The binder covered a largely helical surface of the tetratrico peptide repeat group 5 domain-containing protein from Microbacteriaceae, where leucine, valine and other nonpolar side chains lay alongside acidic ones. It was a nanobody (VHH) of 113 residues, numbered here sequentially along the chain rather than by an antibody scheme. All structures and binding effects described were computed, and none was measured.

Target sequence: MNDRIDVERRLTDFWDALGDDDDLAESDARLLAIVDGLPVARILFERASLRDALGFEADAVLLYEAALAAGLPSPDGERAVIQLASSLRNLGRAEEAFALLEPFVEDDEVGAQASAFAALCLIDLGRNAEAARLALSALAPRLPEYGRAVASYVDDLELD

Starting binder sequence: QVQLQESGGGLVQPGGSLRLSCAASGTTRRPYAMGWYRQAPGKERELVASILVLDRAIYAESVEGRFTISRDNVKNTLYLQMNSLKPEDTAMYYCRDGTTDSWGQGTQVTVSS

In the starting model, Arg29 of the binder's CDR1 loop formed salt bridges with target Glu78 and Asp107 and lay against Pro103 and Phe104. Binder Tyr32 rested on target Leu68, Gly77 and Val81, and binder Ala33 on target Ala69. In CDR2, Leu54 met target Glu65, Leu84, Leu88 and Leu100, with a backbone hydrogen bond to Glu65, and binder Arg56 formed a salt bridge with the same glutamate. This design was the initial running best, and all mutations below refer to the binder.

The predicted effect of p.Arg29His with p.Leu54Trp on binding, judged against the running best, was a large reduction. The mutant could not be placed reliably on the target, so its contacts were unknown. Histidine, shorter than arginine and mostly uncharged, would poorly replace the salt bridges, and tryptophan may have been too bulky for the target leucines around position 54. Neither mutation was kept.

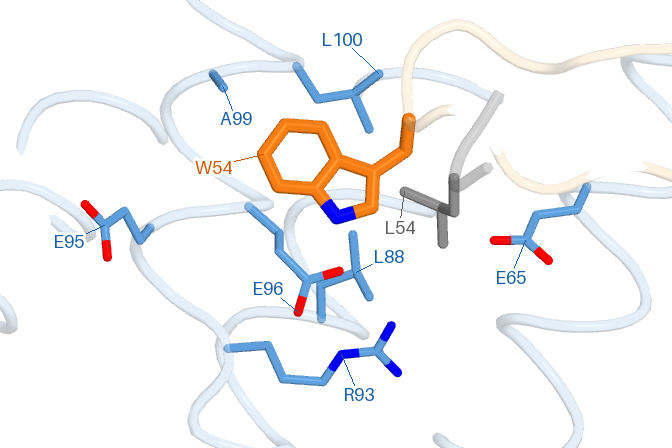
Binder mutation p.Leu54Trp, with the old side chain in gray, the new one in orange and target residues, including Glu65, Leu88 and Leu100, in blue. Throughout, dashed lines are the polar contacts of just the one model drawn; the discussion ignores those that don't recur across predictions.

The p.Arg29Leu mutant was expected to associate with the target less readily than the running best, and was discarded. Its bound position was uncertain. Leucine could in principle still cover target Pro103 and Phe104, but it cannot pair with Glu78 or Asp107, which suggested that the charge or reach of arginine mattered at this acidic edge.

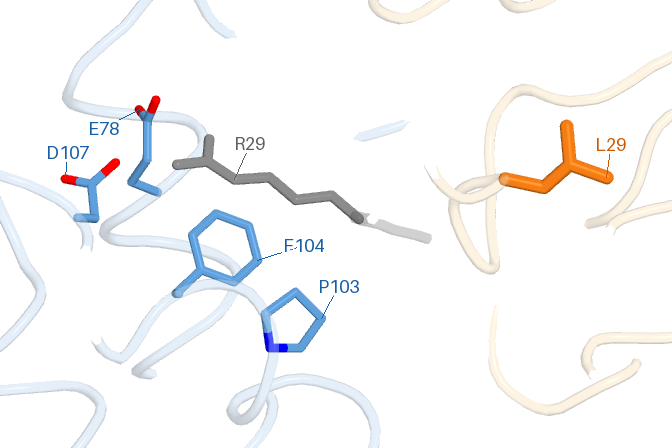
Binder mutation p.Arg29Leu with target Glu78, Pro103, Phe104 and Asp107.

In terms of predicted binding, p.Thr28Glu with p.Leu54Lys made the binder far inferior to the running best. Thr28 had only grazed target Pro103, whereas Leu54 had sat among target leucines, and no dependable complex emerged for the mutant. Lysine may have paid a penalty for bringing charge into nonpolar surroundings, and glutamate may have been repelled by the acidic surface. The pair was dropped without the two effects being separated.

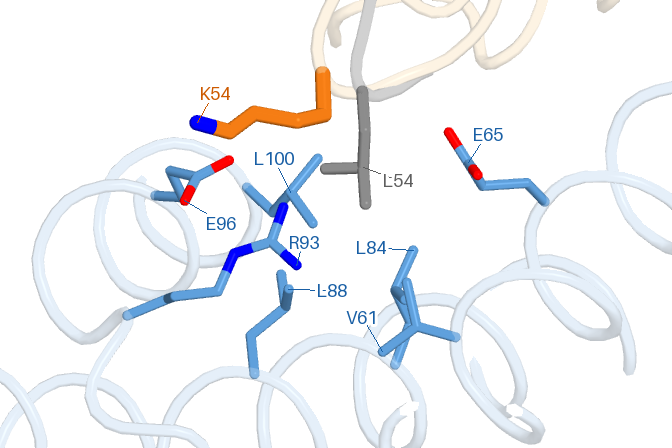
Binder mutation p.Leu54Lys with target Glu65, Leu84, Leu88 and Leu100.

Carrying p.Tyr32Arg and p.Leu54Phe, the nanobody was predicted to be a much weaker binder than the running best, which stayed in place. The new side chains could not be located with confidence. Arginine replaced an aromatic ring that had covered the uncharged target residues Leu68, Gly77 and Val81. Phenylalanine kept position 54 hydrophobic, but its rigid ring may have fitted less well than leucine. Either change could have accounted for the loss.

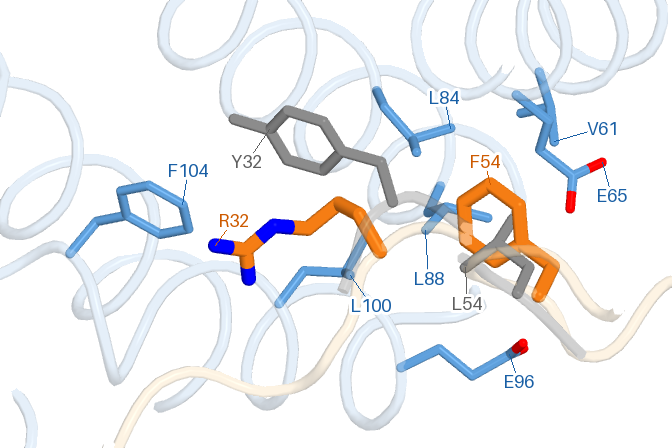
Binder mutations p.Tyr32Arg and p.Leu54Phe with target Glu65, Leu84, Leu88, Leu100 and Phe104.

For modelled binding, the combination of p.Ala57Thr and p.Gly98Asp was about neutral. Neither position, in CDR2 and CDR3 respectively, touched the target consistently before or after mutation, which probably explained the tolerance. Binder Tyr32 lost its contact with target Gly77 at no evident net cost. The starting design remained the running best.

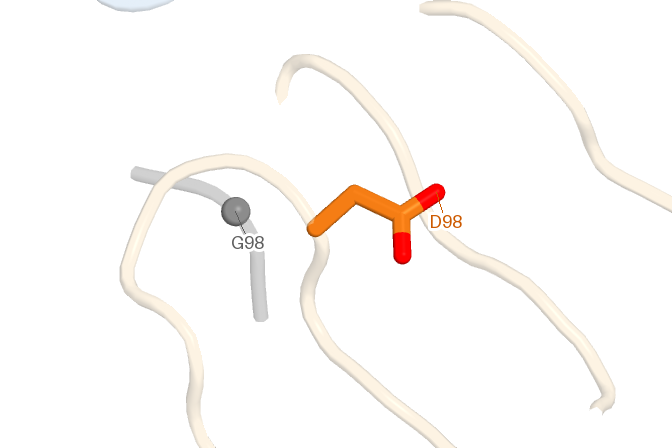
Binder mutation p.Gly98Asp, with no target residue near enough to be drawn.

The computed effect of p.Thr28Val with p.Val53Ile on binding was an improvement over the running best. Val53 had only brushed target Glu65, Leu68, Leu84 and Leu100, while Ile53, larger by one methylene group, settled against Leu68 and Leu100. Position 28 gave up its faint contact with target Pro103. Better filling of the hydrophobic surface by Ile53 was thus the likelier cause, although it was not tested alone. The gain came despite the loss of the salt bridge from binder Arg29 to target Glu78 and the backbone hydrogen bond from binder Leu54 to target Glu65. Both mutations were carried forward.

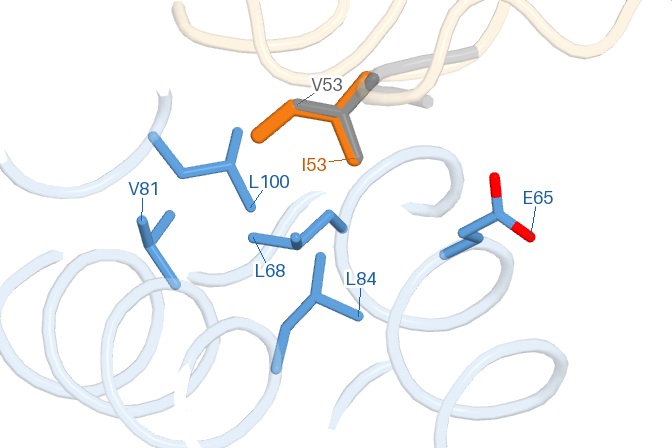
Binder mutation p.Val53Ile with target Glu65, Leu68, Val81, Leu84 and Leu100.

The mutant combining p.Ile53Phe and p.Arg96Lys was predicted to associate far less readily than the running best, and was set aside. Beforehand, Ile53 had lain on target Leu68 and Leu100, and Arg96 in CDR3 had hydrogen bonded to the backbone of target Ala69. Afterwards, no binding mode was well defined. Phenylalanine may have overfilled the space at position 53, or the shorter lysine may have failed to reach the target backbone.

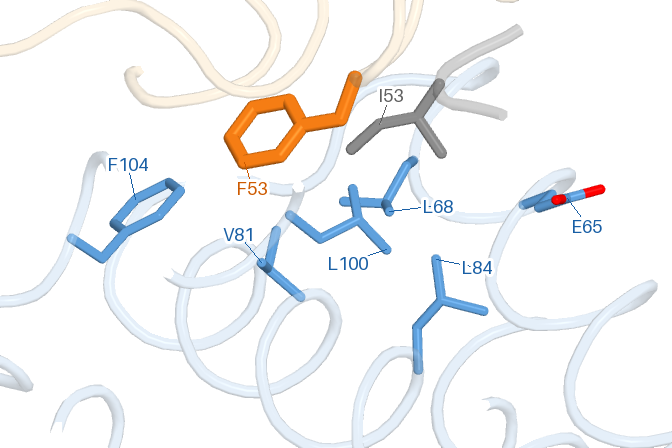
Binder mutation p.Ile53Phe with target Leu68, Val81, Leu84, Leu100 and Phe104.

Together, p.Val28His and p.Ala33Ile made the binder superior to the running best in predicted binding. His28 lightly touched target Pro103, where valine had made no stable contact, and Ile33 rested on target Ala69 as alanine had. Elsewhere, binder Leu52 gained contact with Ala69, and binder Leu54 lost contact with target Leu100. A small target alanine leaves room for a larger partner, so closer packing around Ala69 was a plausible explanation, though neither mutation was isolated. Both entered the running best.

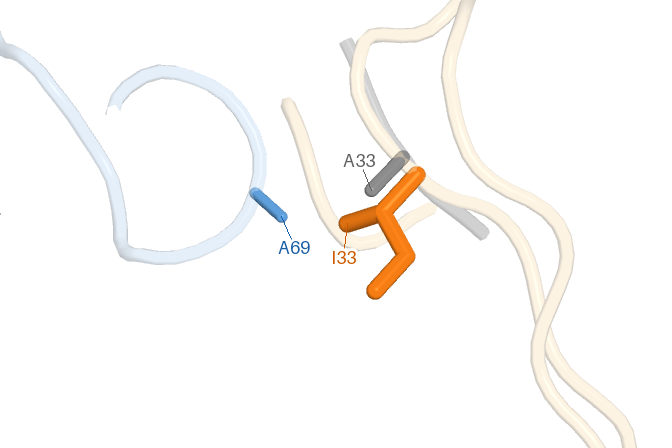
Binder mutation p.Ala33Ile with target Ala69.

With p.Arg30Leu and p.Arg56Met, the nanobody was expected to bind much more weakly than the running best. Arg30 had leaned on target Leu100, and Arg56 had paired with target Glu65. The mutant gave no trustworthy arrangement and was not retained. Methionine would leave the Glu65 carboxylate without a polar partner at position 56, and branched leucine might not reproduce the packing of the long, flexible Arg30.

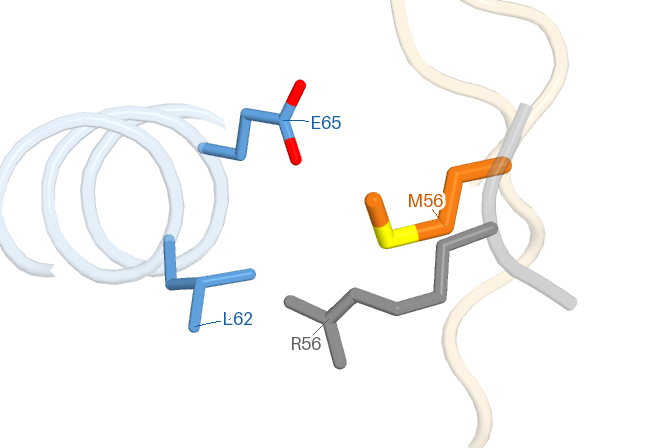
Binder mutation p.Arg56Met with target Leu62 and Glu65.

For predicted binding, p.Arg30Gly with p.Ile33Leu was strongly detrimental, and the running best stood. The original residues had contacted target Leu100 and Ala69, respectively, but the mutant's interface was unresolved. Glycine removes the side chain and may have loosened CDR1, while leucine branches further from the backbone than isoleucine and may have fitted differently. Both mutants lacking Arg30 fared poorly, which hinted at a role for it, but each carried a second mutation.

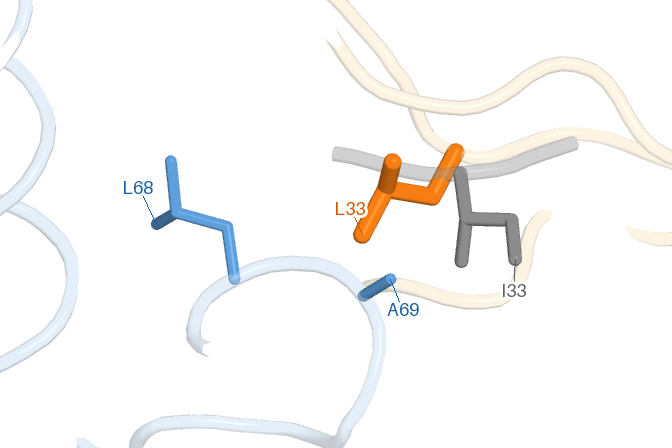
Binder mutation p.Ile33Leu with target Leu68 and Ala69.

Judged against the running best, the effect of p.Tyr32Gly with p.Ile53Arg was a large reduction in computed binding. No reliable complex was obtained, and the pair was discarded. Glycine removed the ring that had covered target Leu68, Gly77 and Val81. Arginine, although complementary in charge to target Glu65, replaced an isoleucine that also lay against Leu68 and Leu100. Both changes presumably undermined the hydrophobic packing around Leu68.

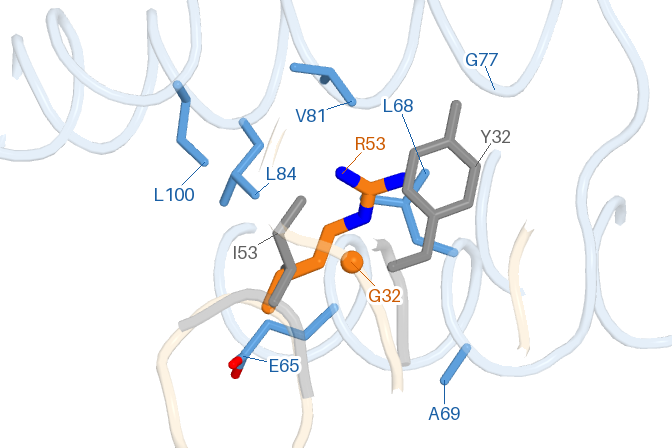
Binder mutations p.Tyr32Gly and p.Ile53Arg with target Glu65, Leu68, Gly77, Val81 and Leu100.

The p.Tyr32Phe mutant was modelled as associating far less readily than the running best, and was not kept. Only a hydroxyl group was removed, yet the binder no longer adopted a convincing position on the target. The contacts did not explain this, since Tyr32 had shown only packing against target Leu68, Gly77 and Val81, with no hydrogen bond across the interface. An aromatic ring alone was apparently insufficient.

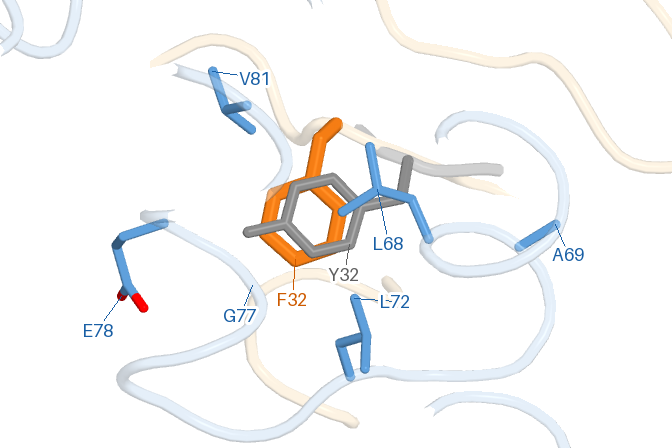
Binder mutation p.Tyr32Phe with target Leu68, Leu72, Gly77, Glu78 and Val81.

In terms of expected binding, p.Tyr32Leu with p.Ile33Trp left the binder far inferior to the running best, and both were dropped. The resulting contacts could not be assigned. Leucine kept position 32 nonpolar opposite target Leu68 and Val81 but lacked both the ring and the hydroxyl of tyrosine. Given the phenylalanine result, that change may have sufficed, although tryptophan could also have crowded target Ala69.

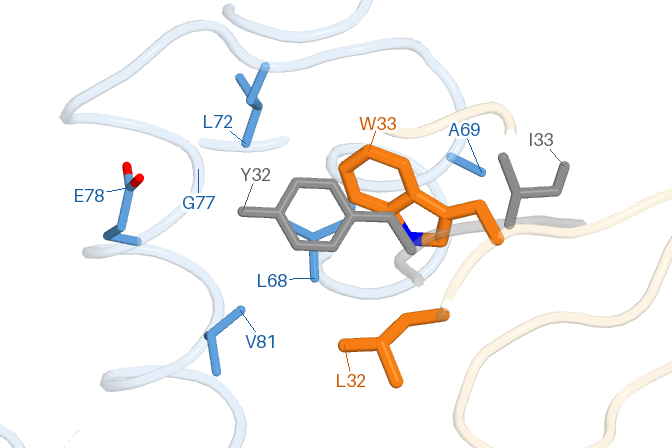
Binder mutations p.Tyr32Leu and p.Ile33Trp with target Leu68, Ala69, Gly77 and Val81.

Carrying p.Leu52Ile and p.Ile53Met, the nanobody was predicted to be a far weaker binder than the running best, which was unchanged. Leu52 had lain against target Glu65 and Ala69, and Ile53 against Glu65, Leu68 and Leu100, whereas the mutant's placement was uncertain. Because both replacements preserved hydrophobicity and approximate size, the result suggested that side-chain shape mattered at one or both positions.

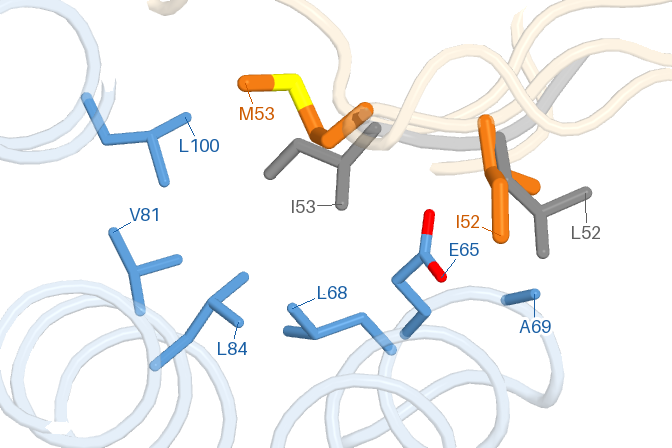
Binder mutations p.Leu52Ile and p.Ile53Met with target Glu65, Leu68, Ala69 and Leu100.

For predicted binding to the target, p.Arg56Thr was beneficial, and the mutant replaced the running best. The salt bridge from Arg56 to target Glu65 gave way to a hydrogen bond from Thr56 to the same residue. An exposed salt bridge often yields little net energy, because both charges must shed water and a long side chain must be immobilized. Threonine may have supplied a polar partner at lower cost.

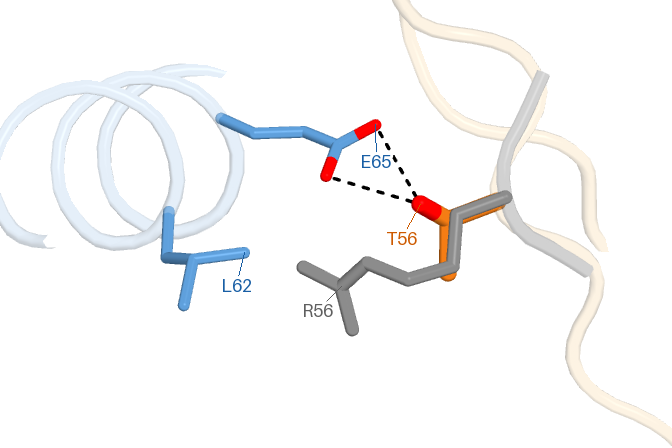
Binder mutation p.Arg56Thr with target Leu62 and Glu65.

This mutant was the best design overall. It differed from the start by p.Thr28His, p.Ala33Ile, p.Val53Ile and p.Arg56Thr, had a confidently modelled interface, and was predicted to bind far better than the starting design.

Final binder sequence: QVQLQESGGGLVQPGGSLRLSCAASGTHRRPYIMGWYRQAPGKERELVASILILDTAIYAESVEGRFTISRDNVKNTLYLQMNSLKPEDTAMYYCRDGTTDSWGQGTQVTVSS

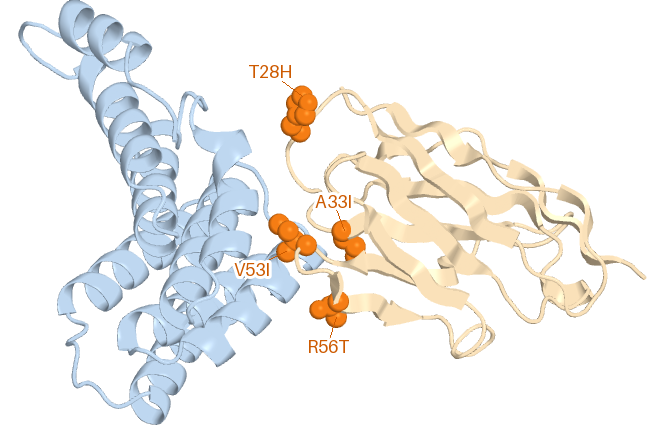
The whole final complex, with the target in pale blue, the binder in pale orange and the side chains that differ from the start as orange spheres.

Overall, the predictions favored an interface carried by CDR1 and CDR2, with closely fitted nonpolar side chains on the target's helices and polar partners for its acidic residues. In CDR1, they favored Arg29, paired with target Asp107 and lying on Pro103 and Phe104, and specifically tyrosine at position 32, over target Leu68, Gly77 and Val81. Binder Arg30 on target Leu100 and binder Ile33 on target Ala69 were also preferred, on the evidence of double mutants only.

In CDR2, the favored arrangement was a run of branched aliphatic residues, again inferred from double mutants: Leu52 on target Glu65 and Ala69, Ile53 on target Glu65, Leu68 and Leu100, and Leu54 on target Glu65, Leu84 and Leu88. Glu65 accepted hydrogen bonds from the short, polar binder Thr56 and, once more in the final model, from the Leu54 backbone. The predictions argued most directly against leucine at binder position 29 and phenylalanine at position 32. With less certainty about individual mutations, they also disfavored other replacements of Arg29, Arg30 or Tyr32, charged or aromatic residues at positions 53 and 54, a nonpolar residue at position 56, and seemingly conservative departures from Ile33, Leu52 and Ile53.